# Side-chain swaps in a minibinder against a Sistotremastrum protein

The surface this binder covers is built from helices and loops, and it mixes aromatic rings, histidines and prolines with charged side chains. It belongs to a Sistotremastrum protein annotated as "Tat pathway signal sequence". The binder is a 64-residue miniprotein with three helices. All structures and binding effects here come from computer models, not measurements.

Target sequence: MSSVYHRLLSDEKPSNSRDDLESDVGEVIAARSSSKKRALMRVAGFAAFGLSLLTNAYFLGVNSRSSAVTCSSRGQDPVWGVTEPLYSPAQSVVKYEHRVFDKLGVRTPYHTPYDDATDELWRNLYDMGIQKITKDQAALLPNWTEPIPGDEGHYVVSLNVFHQLHCLNYLRMALYPERYGPAEQFGPPLLEGDPTPFDHTDHCVNIIREGITCNADITPDVWQWDERRKMAFPHFDSVHDCRNWDAIVDWAKERKIEDRWDTSIHVGHDHHHHL

Starting binder: MPADDLFRELGINGYFSLDSIREYLEENADYYFGESDSDDPQAGLFEGLSINVAADRLDNMFMI

The two are predicted to dock like this:
């Protein structure tokens, strides 16, 4: 509300000019003159009105197409700004939802002290973490994968989010060796001649770094004046645009590999794709 | 690694799920949760751990 307001307040007075007086001759000529002139004015008026309607319809149509495209893209995965998005067999279930994060200091069932119930909650985050997909889906993957021995119409994948969550749970357990044992005891098997011993802890730290930076949550956390503390204090309970986690979990659970298979069997297959 | 041979046995025998790992450990509890043996690196491998914790650790290894 500024200097522009002053320009809008100008007072406009009605005008009754004596120049509105007409000659008697002019009125008589207008009364006798041309029904043709009135007909032309009517035709011109219809044409102007018709043009106005067509112009408005065109403008409304252009704006509606622009608005419809903008509106239809707002609720979709942000990767749609990428010219050539990578295929995922789970891509069709992804939608975004609003989720409020916990306030600083709020405790959840995922917090210490740890017991069997806490361990189950953490494990349930990735328990469905290895999935089977169809041969046609496997052919679309950016990278090829192995078929499942004894189930050759299906192929093995794991959505990377479950690997990240398994890595996070590994790190959680590594921090409490009095309950979980020493972390170095639980590395993957190495073959003779493998390079340096696998450091599972170091690997998991790197996986979490990659996952966080790849998805890069740009939700702005804020500082607000805290009267009790007499300072601006940070708040982390912002509303986020999150992927619909439950739908992704449901997709994974429906495809969880239930059957045991011998990972030492090599079925052999052609590479399915790569552009 | 002492768990390496067990990991291979579970993978080779198809003990892939948490429930199958737990069942295997329950069937072999005296061996894995009993006394260590210097001549057998697998004996007593999980001494001091519960079966549920040991199974959780092994299940976590399969995902690397």
């Amino acid at each position: 509300m500024s200097s522009v307001y002053h320009r809008l307040l100008s007072d406009e007075k009605p005008s009754n000019s004596r120049d509105d007086l007409e000659s008697d001759v002019g009125e008589v000529i207008a009364a006798r003159s041309s029904s043709k002139k009135r007909a032309l004015m009517r035709v011109a008026g219809f044409a102007a009105f018709g043009l106005s309607l067509l112009t408005n319809a065109y403008f409304l149509g252009v704006n509606s197409r622009s608005s419809a495209v903008t509106c239809s893209s707002r609720g979709q995965d942000p990767v749609w700004g990428v010219t050539e998005p990578l295929y995922s067999p789970a891509q069709s279930v992804v939608k975004y939802e609003h989720r409020v994060f916990d306030k600083l200091g709020v405790r959840t069932p995922y917090h210490t002290p740890y017991d069997d119930a806490t361990d189950e909650l953490w494990r349930n985050l990735y328990d469905m973490g290895i999935q089977k997909i169809t041969k046609d889906q496997a052919a679309l993957l950016p990278n090829w994968t192995e078929p499942i021995p004894g189930d050759e119409g299906h192929y093995v994948v794991s959505l990377n989010v479950f690997h990240q969550l398994h890595c996070l749970n590994y790190l959680r357990m590594a921090l409490y060796p009095e309950r979980y044992g020493p972390a170095e005891q639980f590395g993957p098997p190495l073959l003779e001649g493998d390079p340096t011993p696998f450091d599972h802890t170091d690997h998991c730290v790197n996986i979490i770094r990659e996952g966080i930076t790849c998805n890069a949550d740009i939700t702005p956390d804020v500082w607000q004046w805290d009267e009790r503390r007499k300072m601006a204090f940070p708040h982390f309970d912002s509303v986020h645009d999150c992927r619909n986690w439950d739908a992704i979990v449901d997709w994974a659970k429906e495809r969880k590999i239930e059957d045991r298979w011998d990972t030492s069997i090599h079925v052999g297959h052609d590479h399915h794709h790569h552009l | 690694m002492p768990a390496d041979d067990l990991f291979r046995e579970l993978g080779i025998n198809g003990y892939f799920s948490l429930d199958s790992i737990r069942e295997y450990l329950e069937e072999n509890a005296d061996y894995y949760f009993g006394e260590s043996d210097s001549d057998d690196p697998q004996a007593g491998l999980f001494e001091g751990l519960s079966i549920n914790v040991a199974a959780d650790r092994l299940d976590n290894m399969f995902m690397i």

Each mutant carries a swap in the binder and is compared with the reference, meaning the best design so far. The starting binder is the first reference.

## F46H

Is predicted binding to the target diminished in the F46H mutant?

Result: Yes, it is diminished. In the reference, F46 sits in a binder loop and rests against target F186. With histidine there, the model cannot place the binder reliably. The smaller, more polar ring is probably a poor partner for the target's phenylalanine.

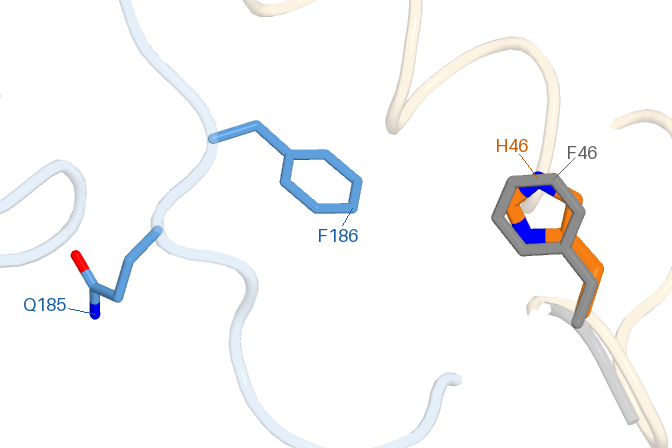
F46H beside target Q185 and F186, with the old side chain in gray, the new one in orange and target residues in blue. Here and below, any dashes link polar atoms that lie close in one sampled model; the text goes by what most predictions agree on, which may be fewer bonds.

## I64E

Is predicted binding impaired by I64E?

Result: Yes, impaired. I64, the binder's last residue, touches target P188, while its backbone hydrogen-bonds to target H163, H166, H200 and H203. The mutant finds no convincing position on the target. Glutamate offers the same backbone, so the likely problem is a charge replacing a nonpolar side chain.

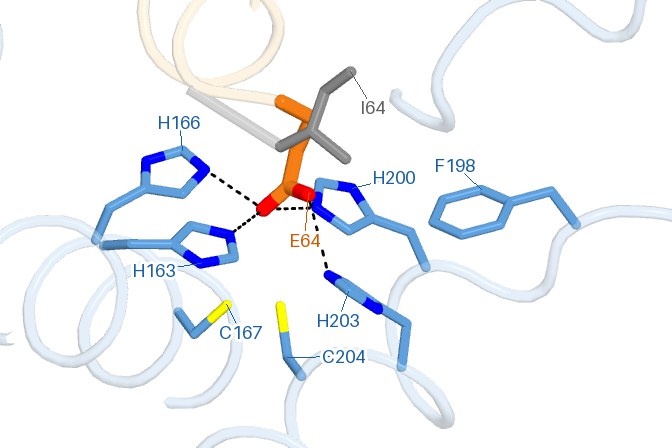
I64E among target residues including H163, H166, H200 and H203.

## R22P

Might the R22P mutant be expected to bind the target more poorly?

Result: Yes, poorer binding is expected. Binder R22 makes no lasting target contact, yet the swap leaves the complex uncertain. Proline lacks the backbone NH that a helix uses for hydrogen bonding, so it may distort the second helix, where this residue sits.

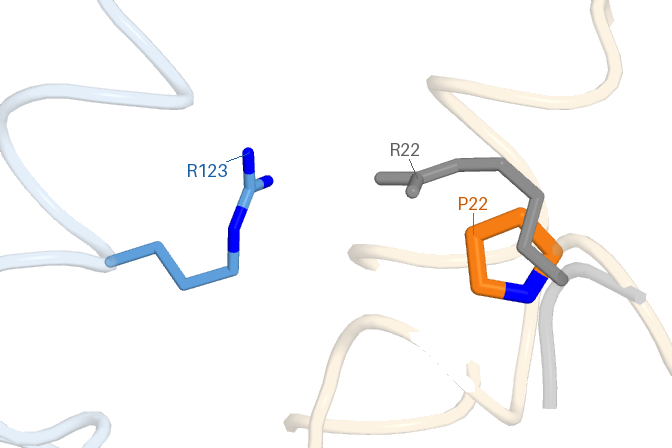
R22P shown with target R123.

## F46R

Is modelled binding diminished in the F46R mutant?

Result: Yes, diminished. Arginine replaces the loop's ring against target F186, and no dependable binding arrangement emerges. As with histidine, this suggests that the site prefers a nonpolar partner.

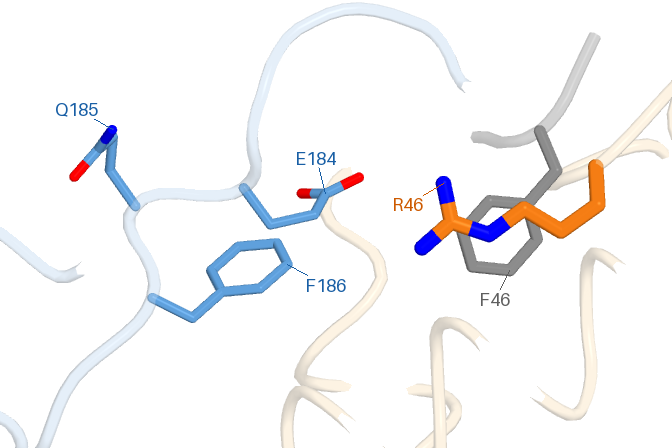
F46R beside target E184, Q185 and F186.

## M63W

Is computed binding impaired by M63W?

Result: No, it is preserved at about the same level. M63, in the binder's third helix, nestles against target Y126, G129, F162 and H166. Tryptophan keeps these neighbours and adds I130, while binder F62 gains contact with target I130 and W261. The site seems to accept a large ring without rewarding it, and the reference keeps methionine.

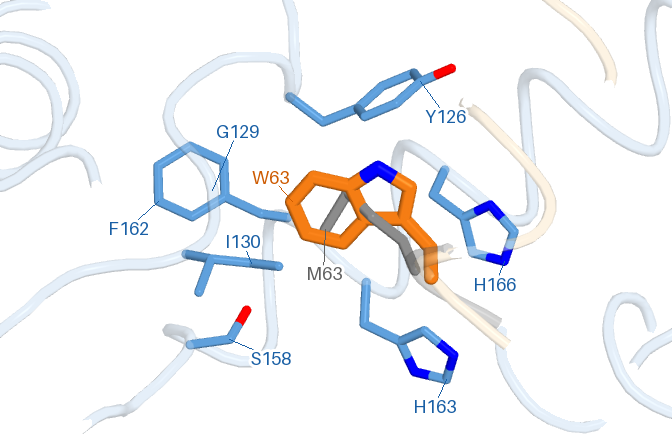
M63W among target residues including Y126, G129, I130, F162 and H166.

## R8L

Might the R8L mutant be expected to bind more poorly?

Result: No; binding should be similar. R8, in the binder's first helix, only grazes target P189, L190 and L191. Leucine settles onto P189, but binder F16 loses contact with target W261. The gain and loss may cancel, and the swap is not kept.

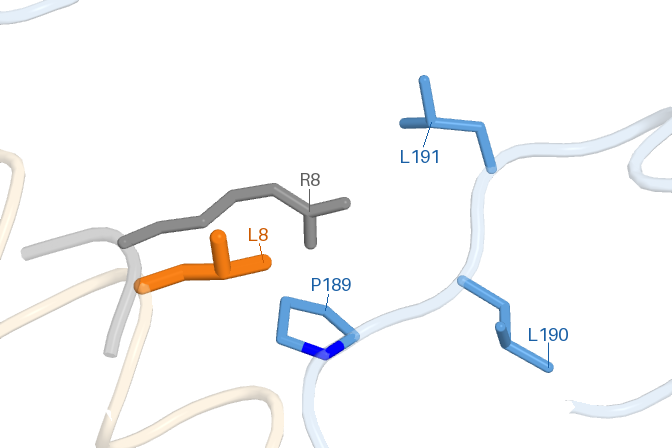
R8L beside target P189, L190 and L191.

## M61L

Is predicted binding diminished in the M61L mutant?

Result: No, it is essentially undiminished. M61, in the binder's third helix, lies against target F186. Leucine does the same and also reaches target G187. These similarly sized nonpolar side chains appear interchangeable here, and methionine stays.

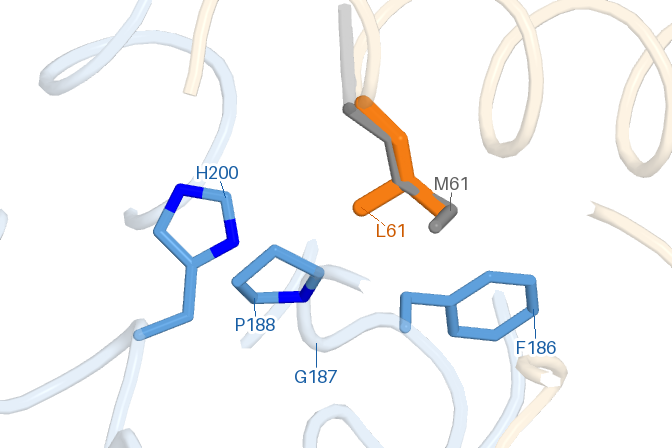
M61L with target F186, G187, P188 and H200.

## S20D

Is modelled binding impaired by S20D?

Result: No, it is about the same. Neither side chain holds a target contact from this spot in the second helix. Elsewhere, binder A3, N13 and Y15 gain contacts, while F16 leaves target W261 and binder M63 leaves target F162. The reshuffle brings no clear advantage, so serine remains.

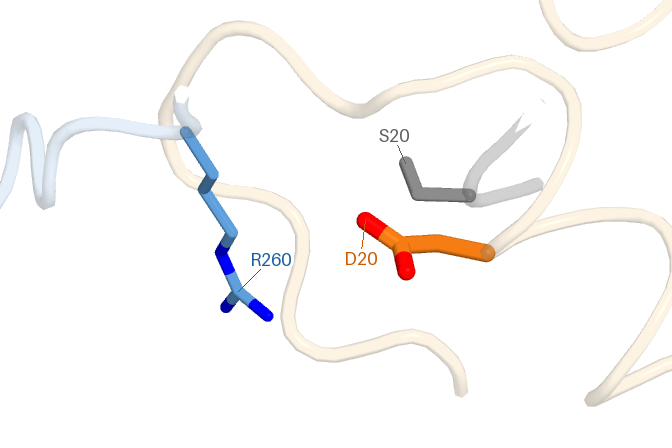
S20D shown with target R260.

## N60I

Might the N60I mutant be expected to bind the target more poorly?

Result: Yes, it should bind more poorly. N60, in the binder's third helix, hydrogen-bonds to target Y126 and H166 and touches M173. The mutant's placement is unreliable, plausibly because isoleucine's side chain cannot bond to those polar groups.

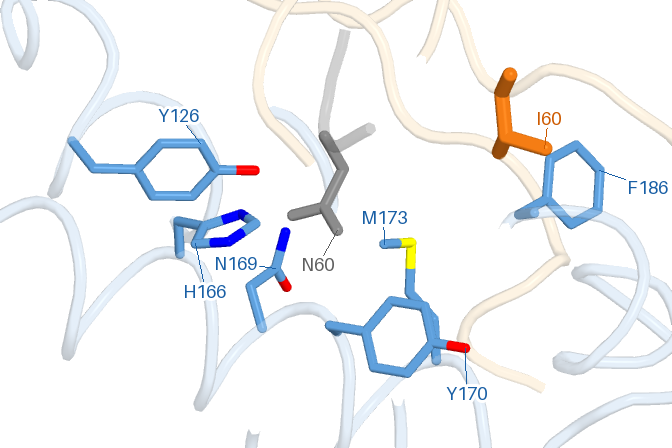
N60I, overlaid on the reference's pose, with target residues including Y126, H166 and M173.

## F46Q

Is computed binding diminished in the F46Q mutant?

Result: Yes, diminished. With glutamine replacing the ring that meets target F186, the model again reaches no trustworthy complex. Histidine, arginine and glutamine differ in shape but are all more polar than phenylalanine, which points to lost hydrophobic packing as the shared cause.

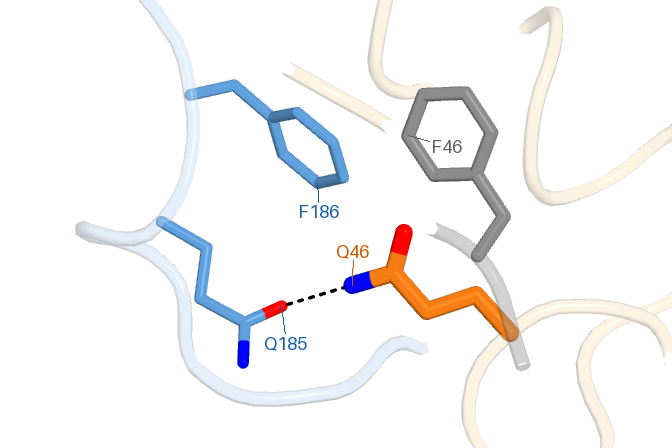
F46Q beside target Q185 and F186.

## D4W

Is predicted binding impaired by D4W?

Result: Not at all; it is greatly enhanced. D4, in the binder's first helix, touches target P189, whereas tryptophan spans both P188 and P189. Aromatic faces stack well on proline rings, which probably explains the gain. Binder R8 also forms a hydrogen bond to target T263, although binder F7 leaves P189 and binder N60 exchanges some contacts. This mutant becomes the reference.

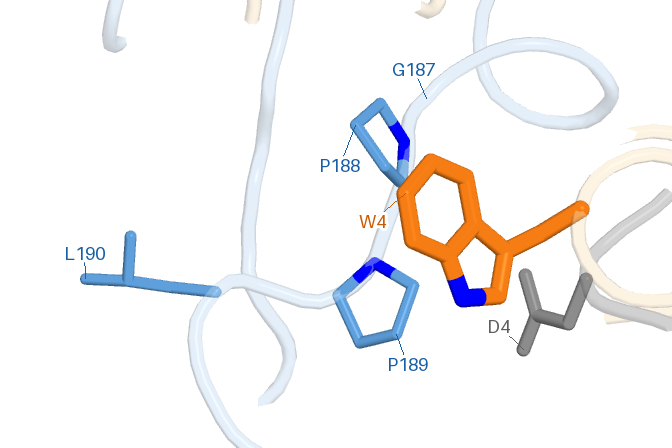
D4W beside target G187, P188, P189 and L190.

## F16R

Might the F16R mutant be expected to bind more poorly?

Result: No; it should bind better. F16, in a binder loop, leans on target R260 and W261. Arginine keeps both and extends to D262. Its length and positive charge may suit that acidic neighbour, though no salt bridge appears in this mutant. F16R joins D4W in the reference.

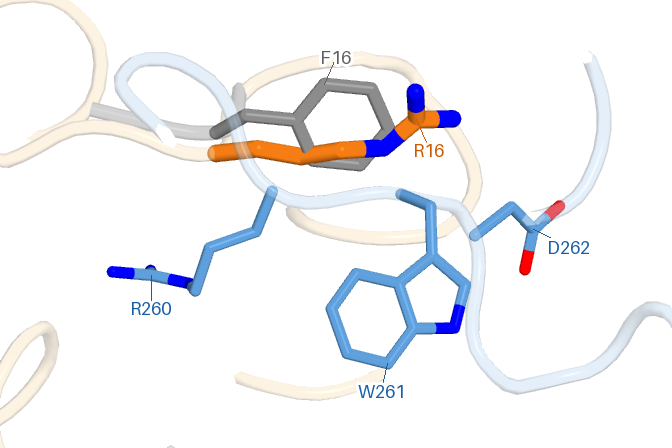
F16R beside target R260, W261 and D262.

## G11H

Is modelled binding diminished in the G11H mutant?

Result: No; it is enhanced. G11, in the binder's first helix, has no regular partner on the target. Histidine hydrogen-bonds to the backbone of target W261 and T263 and to the T263 side chain, and rests against D262. Binder R16 now also forms a salt bridge with D262. Histidine seems to fill a gap beside this target loop, and the swap is carried forward.

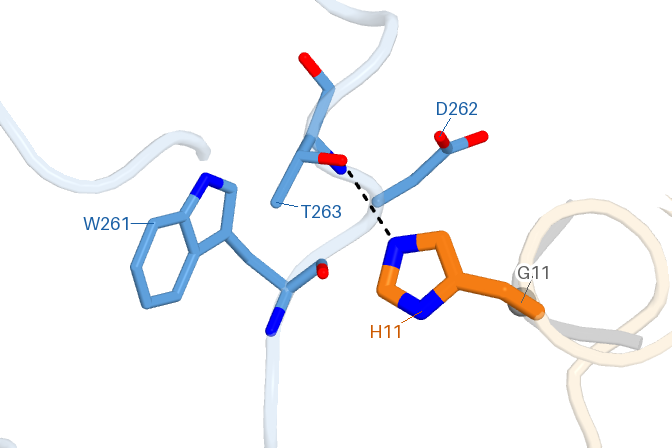
G11H beside target W261, D262 and T263.

## R57L

Is computed binding impaired by R57L?

Result: Yes, impaired. R57, in the binder's third helix, lies along target M173, Y180 and F186 and hydrogen-bonds to the Y180 backbone. Leucine retains M173 and F186 but loses Y180 entirely, presumably because it lacks arginine's reach and polar tip.

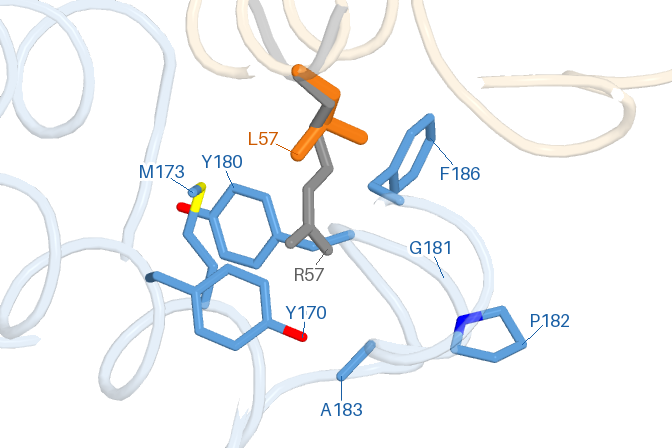
R57L among target residues including M173, Y180 and F186.

## F62D

Might the F62D mutant be expected to bind the target more poorly?

Result: Yes, poorer binding is expected. F62, in the binder's third helix, fits against target I130, R260, W261 and T263. Aspartate trades that packing for a salt bridge with R260, and binder H11 loses its hydrogen bonds to T263. The charge pair apparently cannot make up for the ring.

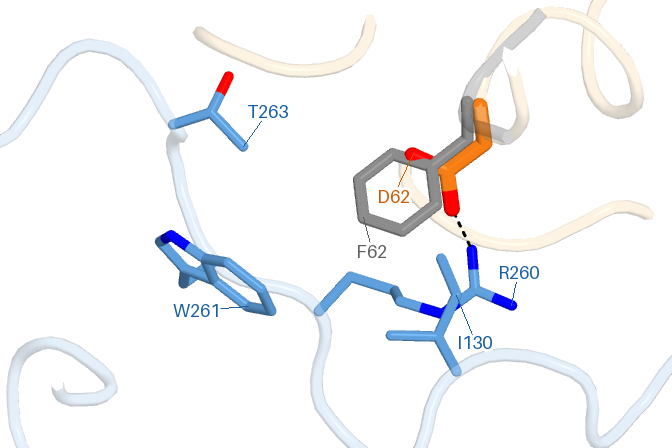
F62D with target I130, R260, W261 and T263.

## D59E

Is predicted binding diminished in the D59E mutant?

Result: Yes, diminished. D59, in the binder's third helix, forms a salt bridge with target R260. The longer glutamate keeps it and also pairs with target R123, while binder R16 loses a backbone hydrogen bond to R260. The contacts do not clearly explain the decline.

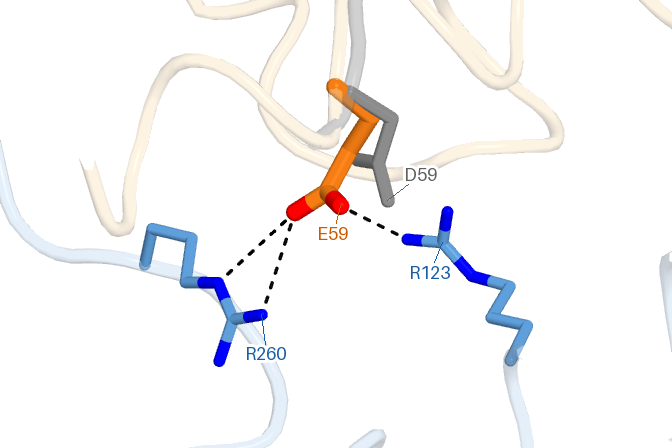
D59E with target R123 and R260.

## F62I

Is modelled binding impaired by F62I?

Result: Yes, impaired. Isoleucine keeps the contacts with target I130 and R260 but misses W261 and T263, and binder R16 loses its backbone hydrogen bond to R260. Taken with F62D, this suggests that the position needs the ring's breadth as well as its nonpolar character.

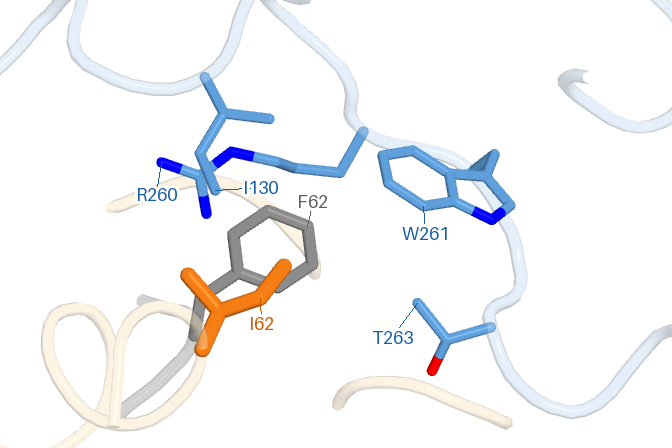
F62I with target I130, R260, W261 and T263.

## R57V

Might the R57V mutant be expected to bind more poorly?

Result: Yes, weaker binding is expected. Valine touches only target F186, giving up M173 and Y180, and binder L45 loses its backbone hydrogen bond to target Q185. Like leucine, valine is probably too short, and its side chain cannot bond to the Y180 backbone.

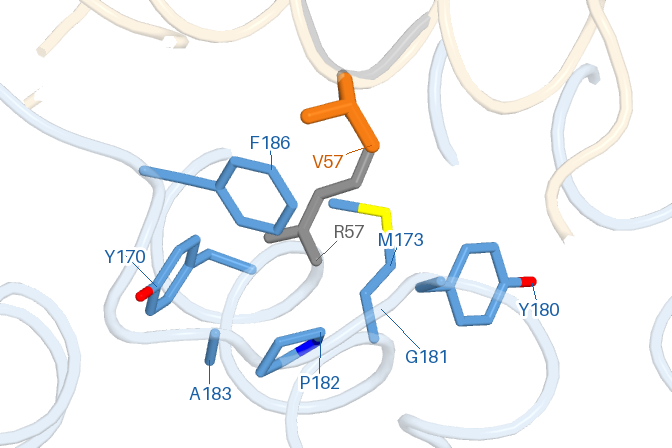
R57V among target residues including M173, Y180 and F186.

## What this target wants from a binder

The best design carries D4W, G11H and F16R. Its interface is modelled with confidence, and it is predicted to bind far better than the starting binder.

Final binder: MPAWDLFRELHINGYRSLDSIREYLEENADYYFGESDSDDPQAGLFEGLSINVAADRLDNMFMI

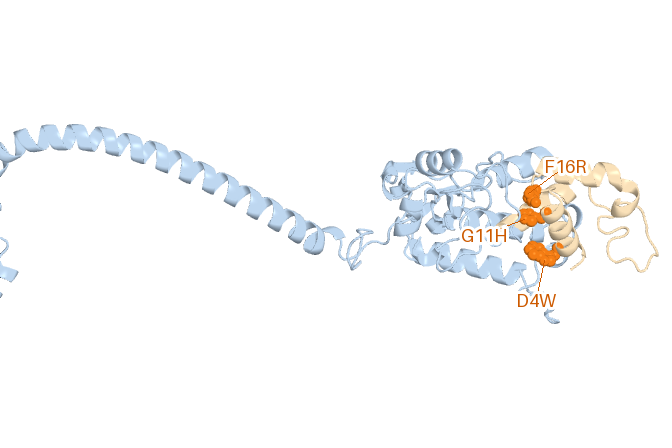
The whole final complex, with the target in pale blue, the binder in pale orange and the side chains that differ from the start as orange spheres.

The predictions favor a broad aromatic side chain at binder position 4, over target P188 and P189, where tryptophan gives the largest gain. They favor phenylalanine at position 46, against target F186, and at 62, against target I130 and W261. Along the target loop from R260 to T263, they prefer side chains that both pack and make polar bonds, as binder H11 and R16 do.

In the binder's third helix, they favor the long R57 for target Y180, the hydrogen-bonding N60 for target Y126, and aspartate over glutamate at 59. Positions 61 and 63 tolerate the nonpolar alternatives tried, though extra contacts there bring no clear benefit.

The swaps to avoid, by these predictions, are polar residues at binder position 46, smaller side chains at 57 or 62, isoleucine at 60, glutamate at 64 and proline at 22 in the second helix.